Scientist: The target is the S1 motif domain of Mycobacterium tuberculosis ribonuclease E: GNIYLGIVQNVLPSMEAAFVDIGRGRNGVLYAGEVNWDAAGLGGADRKIEQALKPGDYVVVQVSKDPVGHKGARLTTQ

The starting nanobody, numbered sequentially along its chain, is: EVQLVESGGGVVQPGGSLRLSCVASRINFRESIMAWYRQTPGNQRDWLATIDSDGTTYYADSVKGRFTVSRDNAKNTVYLQMNSLRPEDTALYYCRDYLEGYWGQGTLVTVSS

Here is the predicted structure of the unmutated complex.
């Protein structure tokens, strides 16, 4: 999938996910399971979405699934 | 155009139950990630629950155990079953399609004696 420089909009620890603006009115969901924890420098118990990302952060993401009929996408940092 | 229409709001006594519906049109509902939020006057919209396309659910701590989100892909509908309602659950309830970023117009839930 395509690669974007996104801006984190919300971090939802209870959902273990972040909502990311990927430009032009498009949004994506980055689940904790799609985060490259090694690249984030986090291990063990620190592997939580709120430890990797904060609202306002820039993050390089790749579309892992781009459902037909939607502007937004599922994202990965892997 | 994409539309999300919430319904099922109303007045209910504390301890009561209510089921909200959100019908989505003109989206690929089977691949959608649907969520419920609520809002009281003067406050930001609070996330309550999310249901992914595969049926996986997530809940805010404030509603876990009382609210259940579900979906019916054949009807393009997401539901919020609300049990053990409290006066503090009084709010305008919205559904959201995360991938499209759209919101519905909301349905009002009032919990009072």
């Amino acid at each position: 999938g395509n690669i974007y420089l996104g801006i984190v909009q919300n971090v939802l620890p209870s959902m273990e996910a972040a909502f990311v603006d990927i430009g032009r009115g498009r949004n994506g969901v980055l689940y904790a399971g799609e985060v490259n924890w090694d690249a984030a420098g986090l291990g063990g118990a620190d592997r939580k979405i709120e430890q990797a990302l904060k609202p306002g952060d820039y993050v390089v993401v790749q579309v892992s699934k781009d459902p037909v009929g939607h502007k937004g996408a599922r994202l990965t940092t892997q | 155009e994409v539309q999300l229409v919430e319904s099922g709001g109303g007045v209910v006594q504390p301890g009561g139950s209510l089921r909200l519906s959100c019908v989505a049109s003109r989206i690929n509902f089977r691949e959608s990630i649907m969520a419920w939020y609520r809002q009281t006057p003067g406050n930001q919209r609070d996330w309550l629950a999310t249901i992914d396309s595969d049926g996986t659910t997530y809940y805010a701590d404030s509603v876990k155990g009382r609210f259940t989100v579900s979906r019916d892909n054949a009807k393009n509908t997401v539901y919020l079953q609300m049990n053990s309602l409290r006066p503090e659950d009084t709010a305008l309830y919205y559904c959201r399609d995360y991938l499209e970023g759209y919101w519905g117009q909301g349905t009002l839930v009032t919990v009072s004696s």

All structures and changes in binding here are predictions, not measurements.

Does Tyr58Arg make this binder stickier to the target?

Colleague: No, it's predicted to be less sticky. An aromatic ring in CDR2 becomes a flexible, positively charged side chain. Neither the starting design nor this variant has a reliable position on the target, so contacts can't explain the drop.

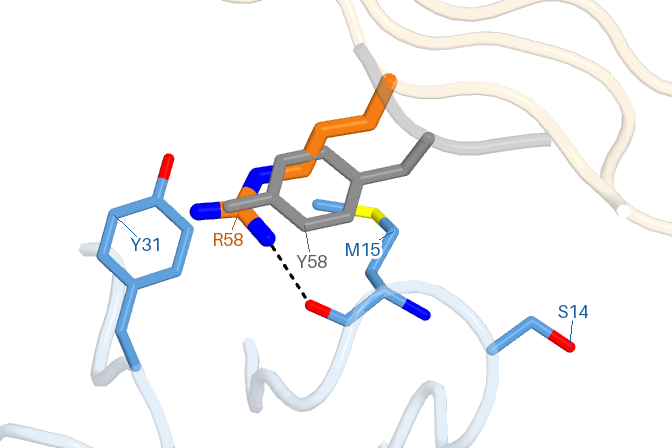
Tyr58Arg is shown with the old side chain gray, the new one orange, and target Ser14, Met15 and Tyr31 blue. Dashes in these pictures mark polar contacts in a single prediction; some don't hold up in repeat predictions, and the text doesn't count them.

Scientist: Does Tyr58Ile + Leu99Glu improve binding?

Colleague: No, modelled binding gets worse. CDR2 trades its ring for a branched aliphatic group, and CDR3 trades a hydrophobic residue for an acid. The placement stays uncertain, and either substitution could be responsible.

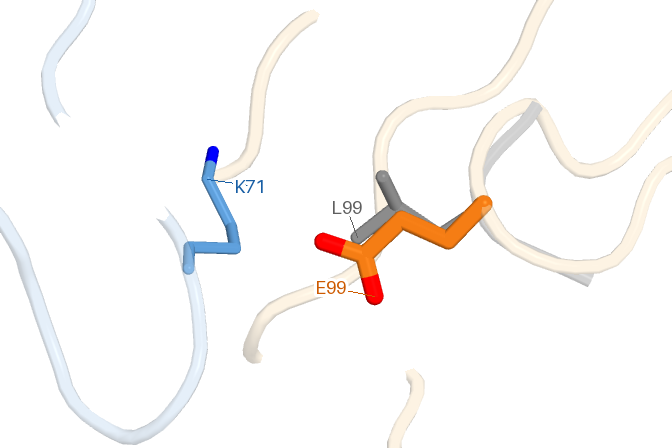
Leu99Glu appears with target Lys71, the old binder laid onto the new pose.

Scientist: What's the verdict on Tyr98Trp?

Colleague: Unfavourable, with weaker predicted binding. Enlarging this CDR3 aromatic offers more surface to bury, but no dependable binding arrangement emerges.

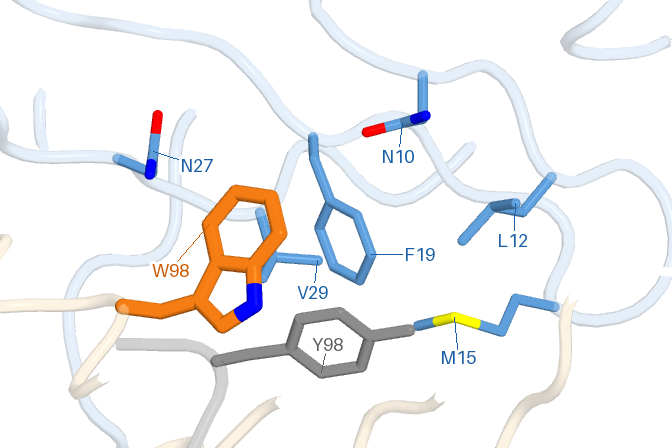
Tyr98Trp is drawn with target Asn10, Leu12, Met15, Phe19, Asn27 and Val29.

Scientist: Does Leu99Ile weaken or strengthen the association?

Colleague: It's expected to weaken it. The CDR3 side chain stays hydrophobic while its branch moves nearer the backbone. There are no trustworthy contacts to say why that matters.

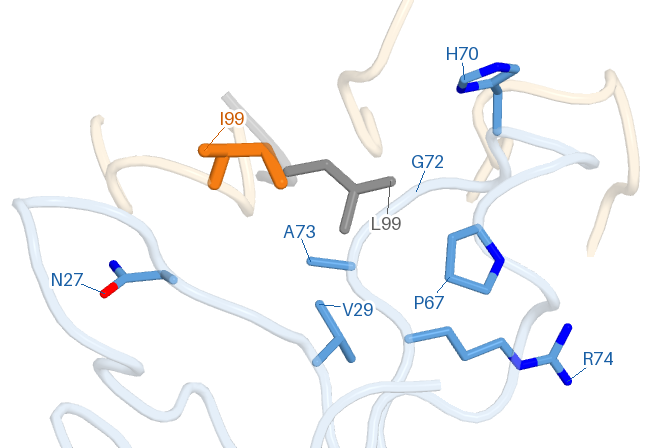
Leu99Ile is shown with target residues including Asn27, Val29, His70 and Gly72.

Scientist: Could Glu31Tyr + Thr50Trp give the binder a tighter hold?

Colleague: No, the computed hold is looser. Aromatics replace an acid in CDR1 and a small polar residue in CDR2, and the binding site remains unresolved.

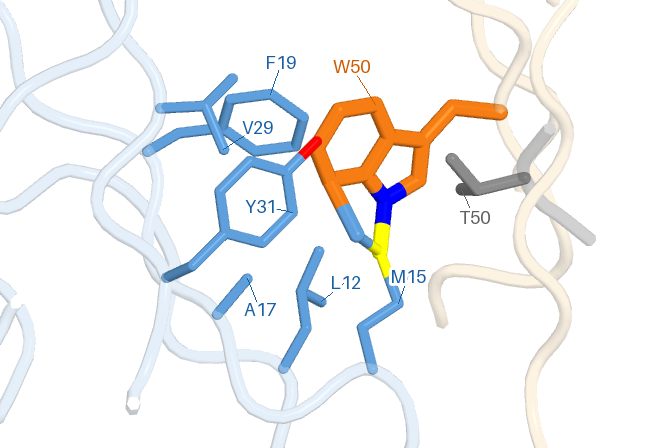
Thr50Trp appears with target residues including Leu12, Met15 and Phe19.

Scientist: Does Tyr58Met + Tyr98Val make it stickier?

Colleague: No, less sticky in the prediction. CDR2 and CDR3 each lose a ring and its hydroxyl, with no credible interface to interpret.

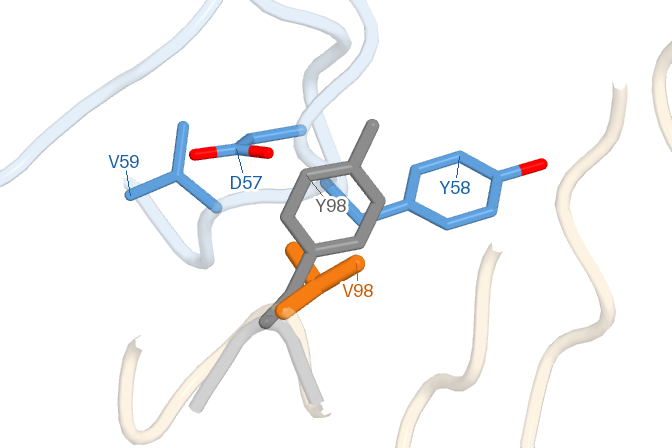
Tyr98Val is drawn with the target's Asp57, Tyr58 and Val59, the old binder overlaid on the new pose.

Scientist: Does Ile33Val + Asp52Leu + Glu100Asp improve binding?

Colleague: No, it's predicted to make binding worse. Side chains shorten in CDR1 and CDR3, while a CDR2 acid turns hydrophobic. The geometry is again doubtful, and their effects can't be separated.

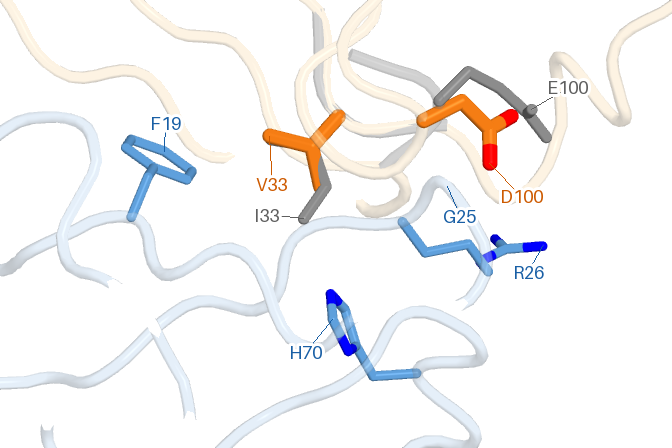
Glu100Asp and Ile33Val appear with target Phe19, Gly25, Arg26 and His70, the old binder laid onto the new pose.

Scientist: What's the verdict on Asn28Leu + Ser53Gly + Tyr98Phe?

Colleague: Unfavourable: computed binding weakens. Each CDR loses a polar group, but the placement is too uncertain to identify any lost bond. The starting design remains the parent sequence.

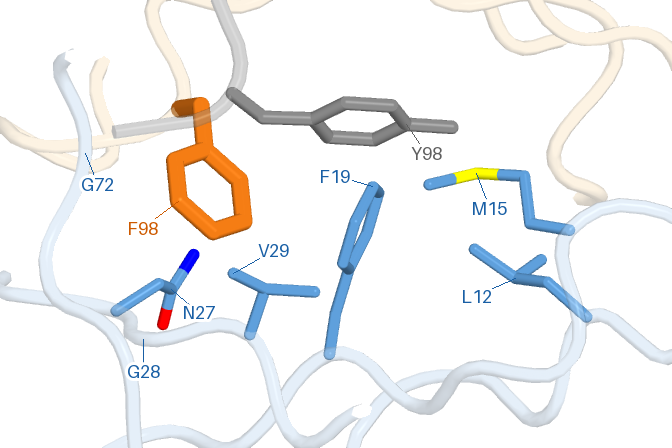
Tyr98Phe is shown with target residues including Leu12, Met15, Phe19 and Asn27.

Scientist: Does the Leu99Trp + Glu100Asp variant weaken or strengthen the association?

Colleague: It strengthens the predicted association and becomes the parent sequence. CDR3 now has a defined site. Binder Trp99 lies against target Phe19, Arg26 through Val29, and His70 through Gly72, with a hydrogen bond between its backbone and that of target Asn27. Binder Asp100 forms a salt bridge with target Arg26.

The broad indole plausibly anchors the binder between the target's strands and loops, though neither substitution is tested alone.

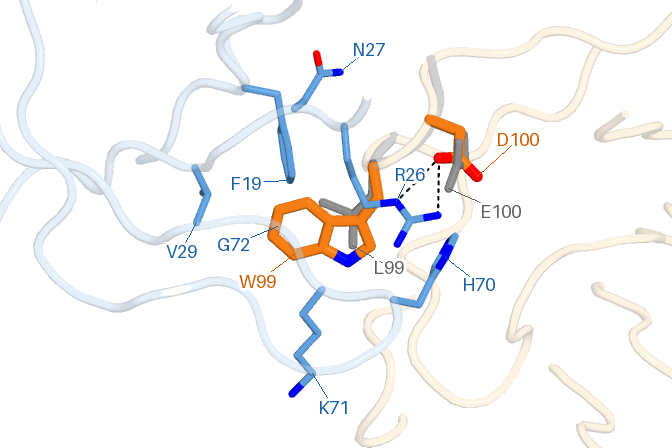
Leu99Trp + Glu100Asp appears with target residues including Phe19, Arg26, Asn27 and His70, the old binder overlaid on the new pose.

Scientist: Could Asn28Leu + Ser32Gly + Trp99Gln tighten the hold?

Colleague: No, the modelled hold is far looser. In the parent sequence, CDR1's Asn28 rests on target His70 and its Ser32 grazes that ring. The variant has no reliable placement. Replacing the indole with a smaller, polar amide is a likely cause, but the CDR1 changes may contribute.

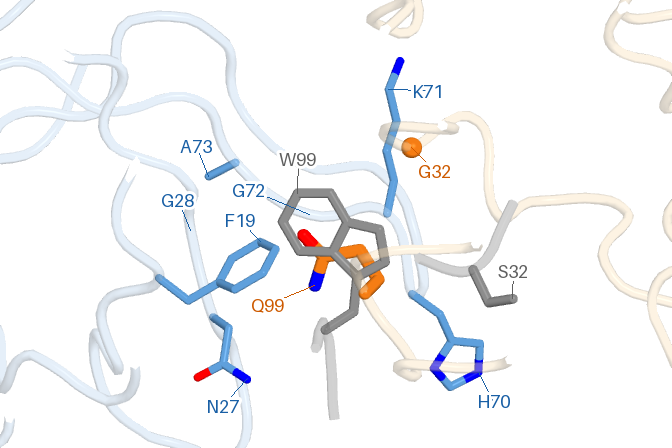
Trp99Gln and Ser32Gly are drawn with target residues including Phe19, Asn27 and His70.

Scientist: Does Ser32Thr make the binder stickier?

Colleague: No, it's expected to be less sticky. Serine only brushes target His70, yet adding a methyl group leaves the whole arrangement uncertain. CDR1's shape may be sensitive here, since that light contact doesn't explain the loss.

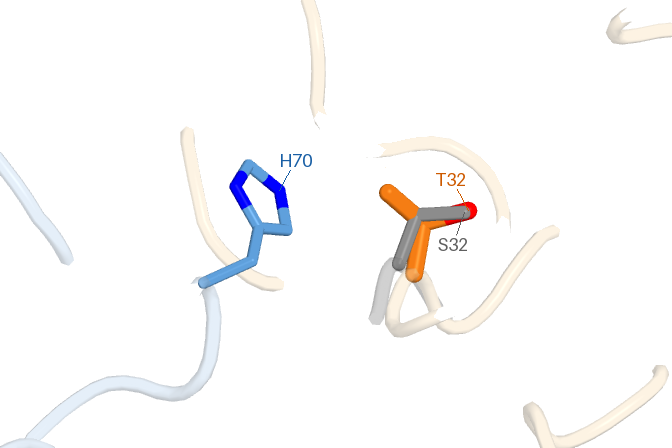
Ser32Thr is shown with target His70.

Scientist: Does Tyr98Pro improve binding?

Colleague: No, predicted binding worsens. Binder Tyr98 sits against target Asn10, Leu12 and Phe19, and its backbone hydrogen-bonds to target Asn27. With proline, that arrangement is no longer dependable. Proline restricts the backbone and lacks an amide hydrogen, so it may disrupt how CDR3 meets the target.

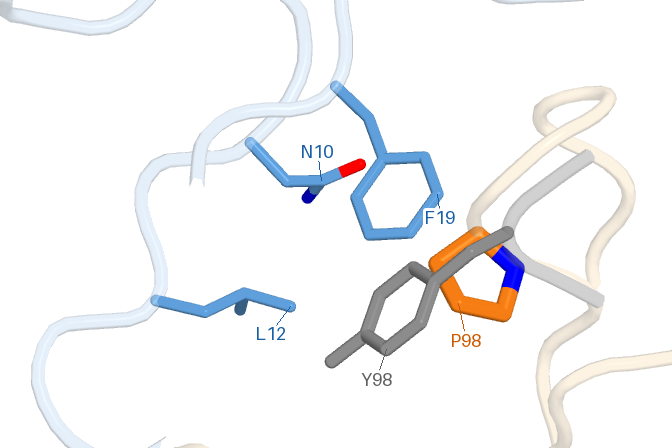
Tyr98Pro appears with target Asn10, Leu12 and Phe19, the variant laid onto the earlier design's pose.

Scientist: What's the verdict on Arg96Leu?

Colleague: Favourable: computed binding improves greatly, and this becomes the parent sequence. The CDR3 arginine hydrogen-bonds to target Asn10, which leucine merely skims. Binder Trp99 also stops packing against target Arg26.

Those losses don't explain the gain. Perhaps a long, charged side chain is costly to accommodate here, or leucine supports a better loop shape.

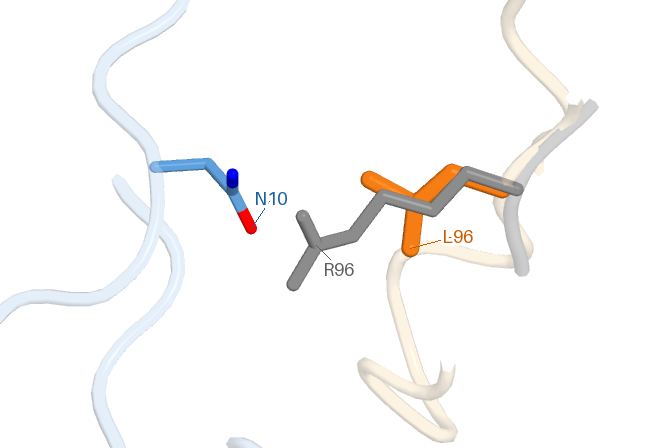
Arg96Leu is drawn with target Asn10.

Scientist: Does Ser53Asp weaken or strengthen the association?

Colleague: It does neither in the prediction, so it isn't kept. This CDR2 serine has no consistent target contact, whereas aspartate makes a salt bridge with target Lys71. The cost of taking water away from both charges may cancel their attraction.

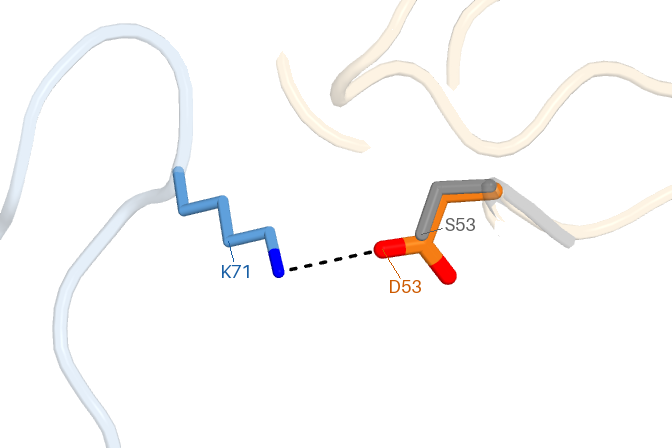
Ser53Asp is shown with target Lys71.

Scientist: Could Thr50Val + Tyr58Phe + Tyr98Glu give a tighter hold?

Colleague: Yes, a tighter predicted hold, and all three enter the parent sequence. Binder Thr50 only grazes target Met15, while valine, with a methyl replacing the hydroxyl, settles against target Leu12. Binder Phe58 keeps the ring's contacts with the target's helical Ser14 and Met15.

Binder Glu98 gives up packing against target Asn10 and Leu12 but hydrogen-bonds to Asn10, retaining the contact with target Phe19 and the backbone bond to target Asn27. In the binder's framework, Tyr37 gains packing against target Asn10, and Trp47 against target Leu12 and Pro13. Better hydrophobic coverage of that leucine may help, but no single substitution can take the credit.

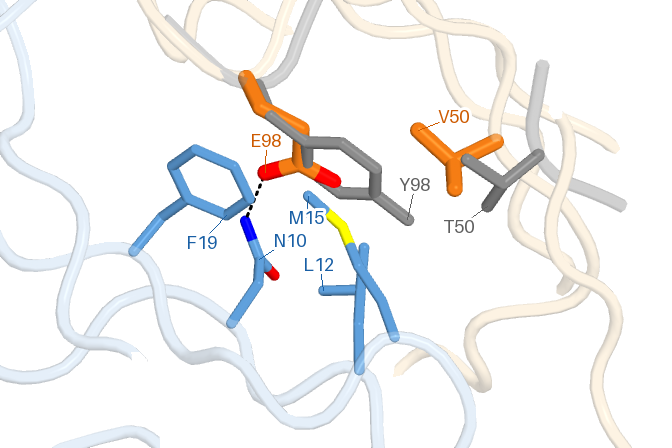
Tyr98Glu and Thr50Val appear with target Asn10, Leu12, Met15 and Phe19.

Scientist: Does Val50Met + Trp99Glu make it stickier?

Colleague: No, it's modelled as far less sticky, and its placement becomes unreliable. Glutamate puts a charge where the indole spans target Phe19 and the His70 loop, probably a poor match for that surface. The longer methionine might also crowd target Leu12.

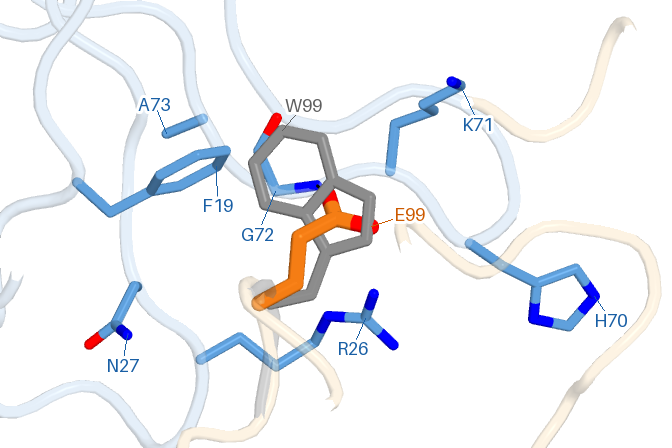
Trp99Glu is drawn with target residues including Phe19, Arg26, His70 and Lys71.

Scientist: Does Ser32Ile + Ser53Asp + Phe58Gly improve binding?

Colleague: No, predicted binding is far worse. Binder Ile32 still just brushes target His70, and binder Asp53 turns a glancing contact with target Lys71 into a salt bridge. Binder Gly58, however, only skims target Ser14, losing the ring's packing against it and Met15. The backbone bond from binder Tyr59 to that serine disappears too.

New packing of binder Val50 against target Met15, and binder Glu98 against target Asn10 and Leu12, doesn't compensate. Ser53Asp alone is roughly neutral in an earlier parent sequence, so the missing ring is a likelier cause, possibly alongside Ile32.

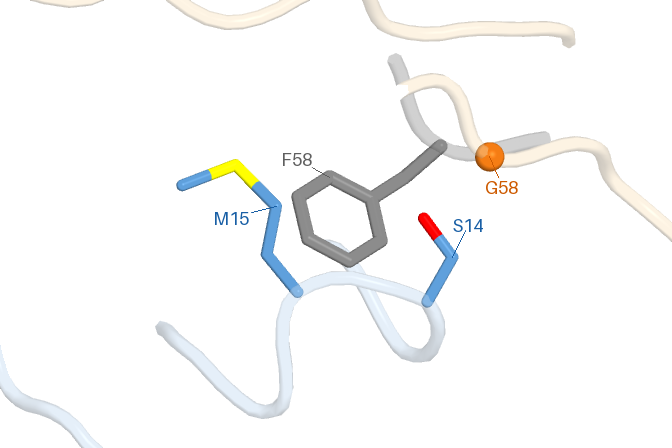
Phe58Gly is shown with target Ser14 and Met15.

Scientist: What's the verdict on Tyr59Thr?

Colleague: Neutral. Computed binding is about unchanged, and the parent sequence keeps tyrosine. This CDR2 position bonds to target Ser14 through its backbone with either residue, which probably explains the tolerance.

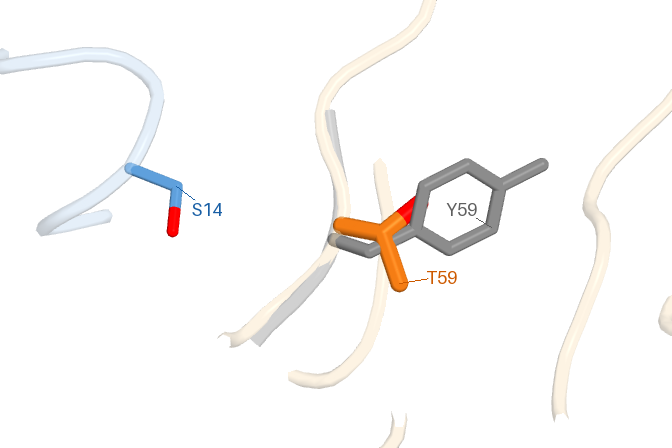
Tyr59Thr appears with target Ser14.

Scientist: Does Ser32Thr + Leu96Ile weaken or strengthen the association?

Colleague: It's predicted to weaken it greatly. Binder Ile96 grazes target Asn10 as leucine does, but the light contact at binder position 32 moves from target His70 to Arg26. That arginine gains a backbone hydrogen bond from binder Glu31 and packing from binder Trp99, while binder Glu98 gains packing against target Asn10.

Meanwhile, target His70 loses its packing with binder Asn28 and its backbone's bond to binder Glu31, and binder Ile33 leaves target Met15. CDR1 seems to shift unfavourably. That fits the result for Ser32Thr alone, though isoleucine may add to the penalty.

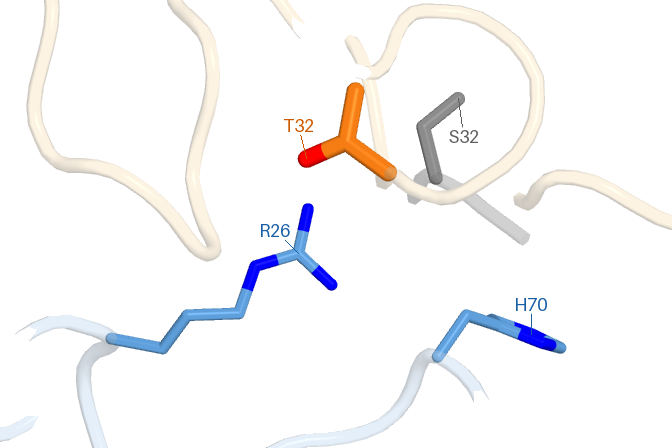
Ser32Thr is drawn with target Arg26 and His70.

Scientist: Which design comes out best overall?

Colleague: The one carrying Thr50Val + Tyr58Phe + Arg96Leu + Tyr98Glu + Leu99Trp + Glu100Asp. It has a confidently modelled interface and far better predicted binding than the start.

Its sequence is: EVQLVESGGGVVQPGGSLRLSCVASRINFRESIMAWYRQTPGNQRDWLAVIDSDGTTFYADSVKGRFTVSRDNAKNTVYLQMNSLRPEDTALYYCLDEWDGYWGQGTLVTVSS

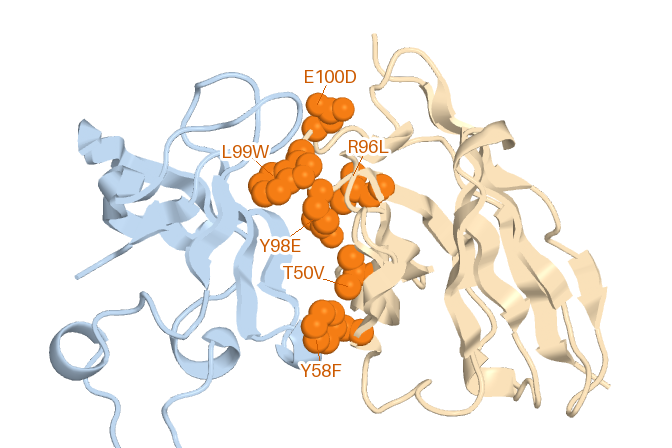
The final complex shows the target pale blue, the binder pale orange, and side chains that differ from the start as orange spheres.

Scientist: What does this target want from a binder?

Colleague: The predictions favour tryptophan at binder position 99, spanning target Phe19 and the His70 loop, beside an aspartate at 100 pairing with target Arg26. The binder's backbone at 98 and 99 bonds to target Asn27, and its Glu98 offers target Asn10 a polar partner. Leucine in place of arginine at binder position 96 is the only gain traced to a single substitution.

Target Leu12 through Met15 appear to suit hydrophobic cover from binder Ile33, Trp47, Val50 and Phe58, with a backbone bond from position 59. Binder Tyr37 meets target Asn10, while the binder's polar Asn28, Glu31 and Asp97 engage target His70.

The predictions argue against threonine at binder position 32 and proline at 98. Combined substitutions also warn against removing the rings at 58 and 99. An extra salt bridge to target Lys71 brings no clear computed benefit.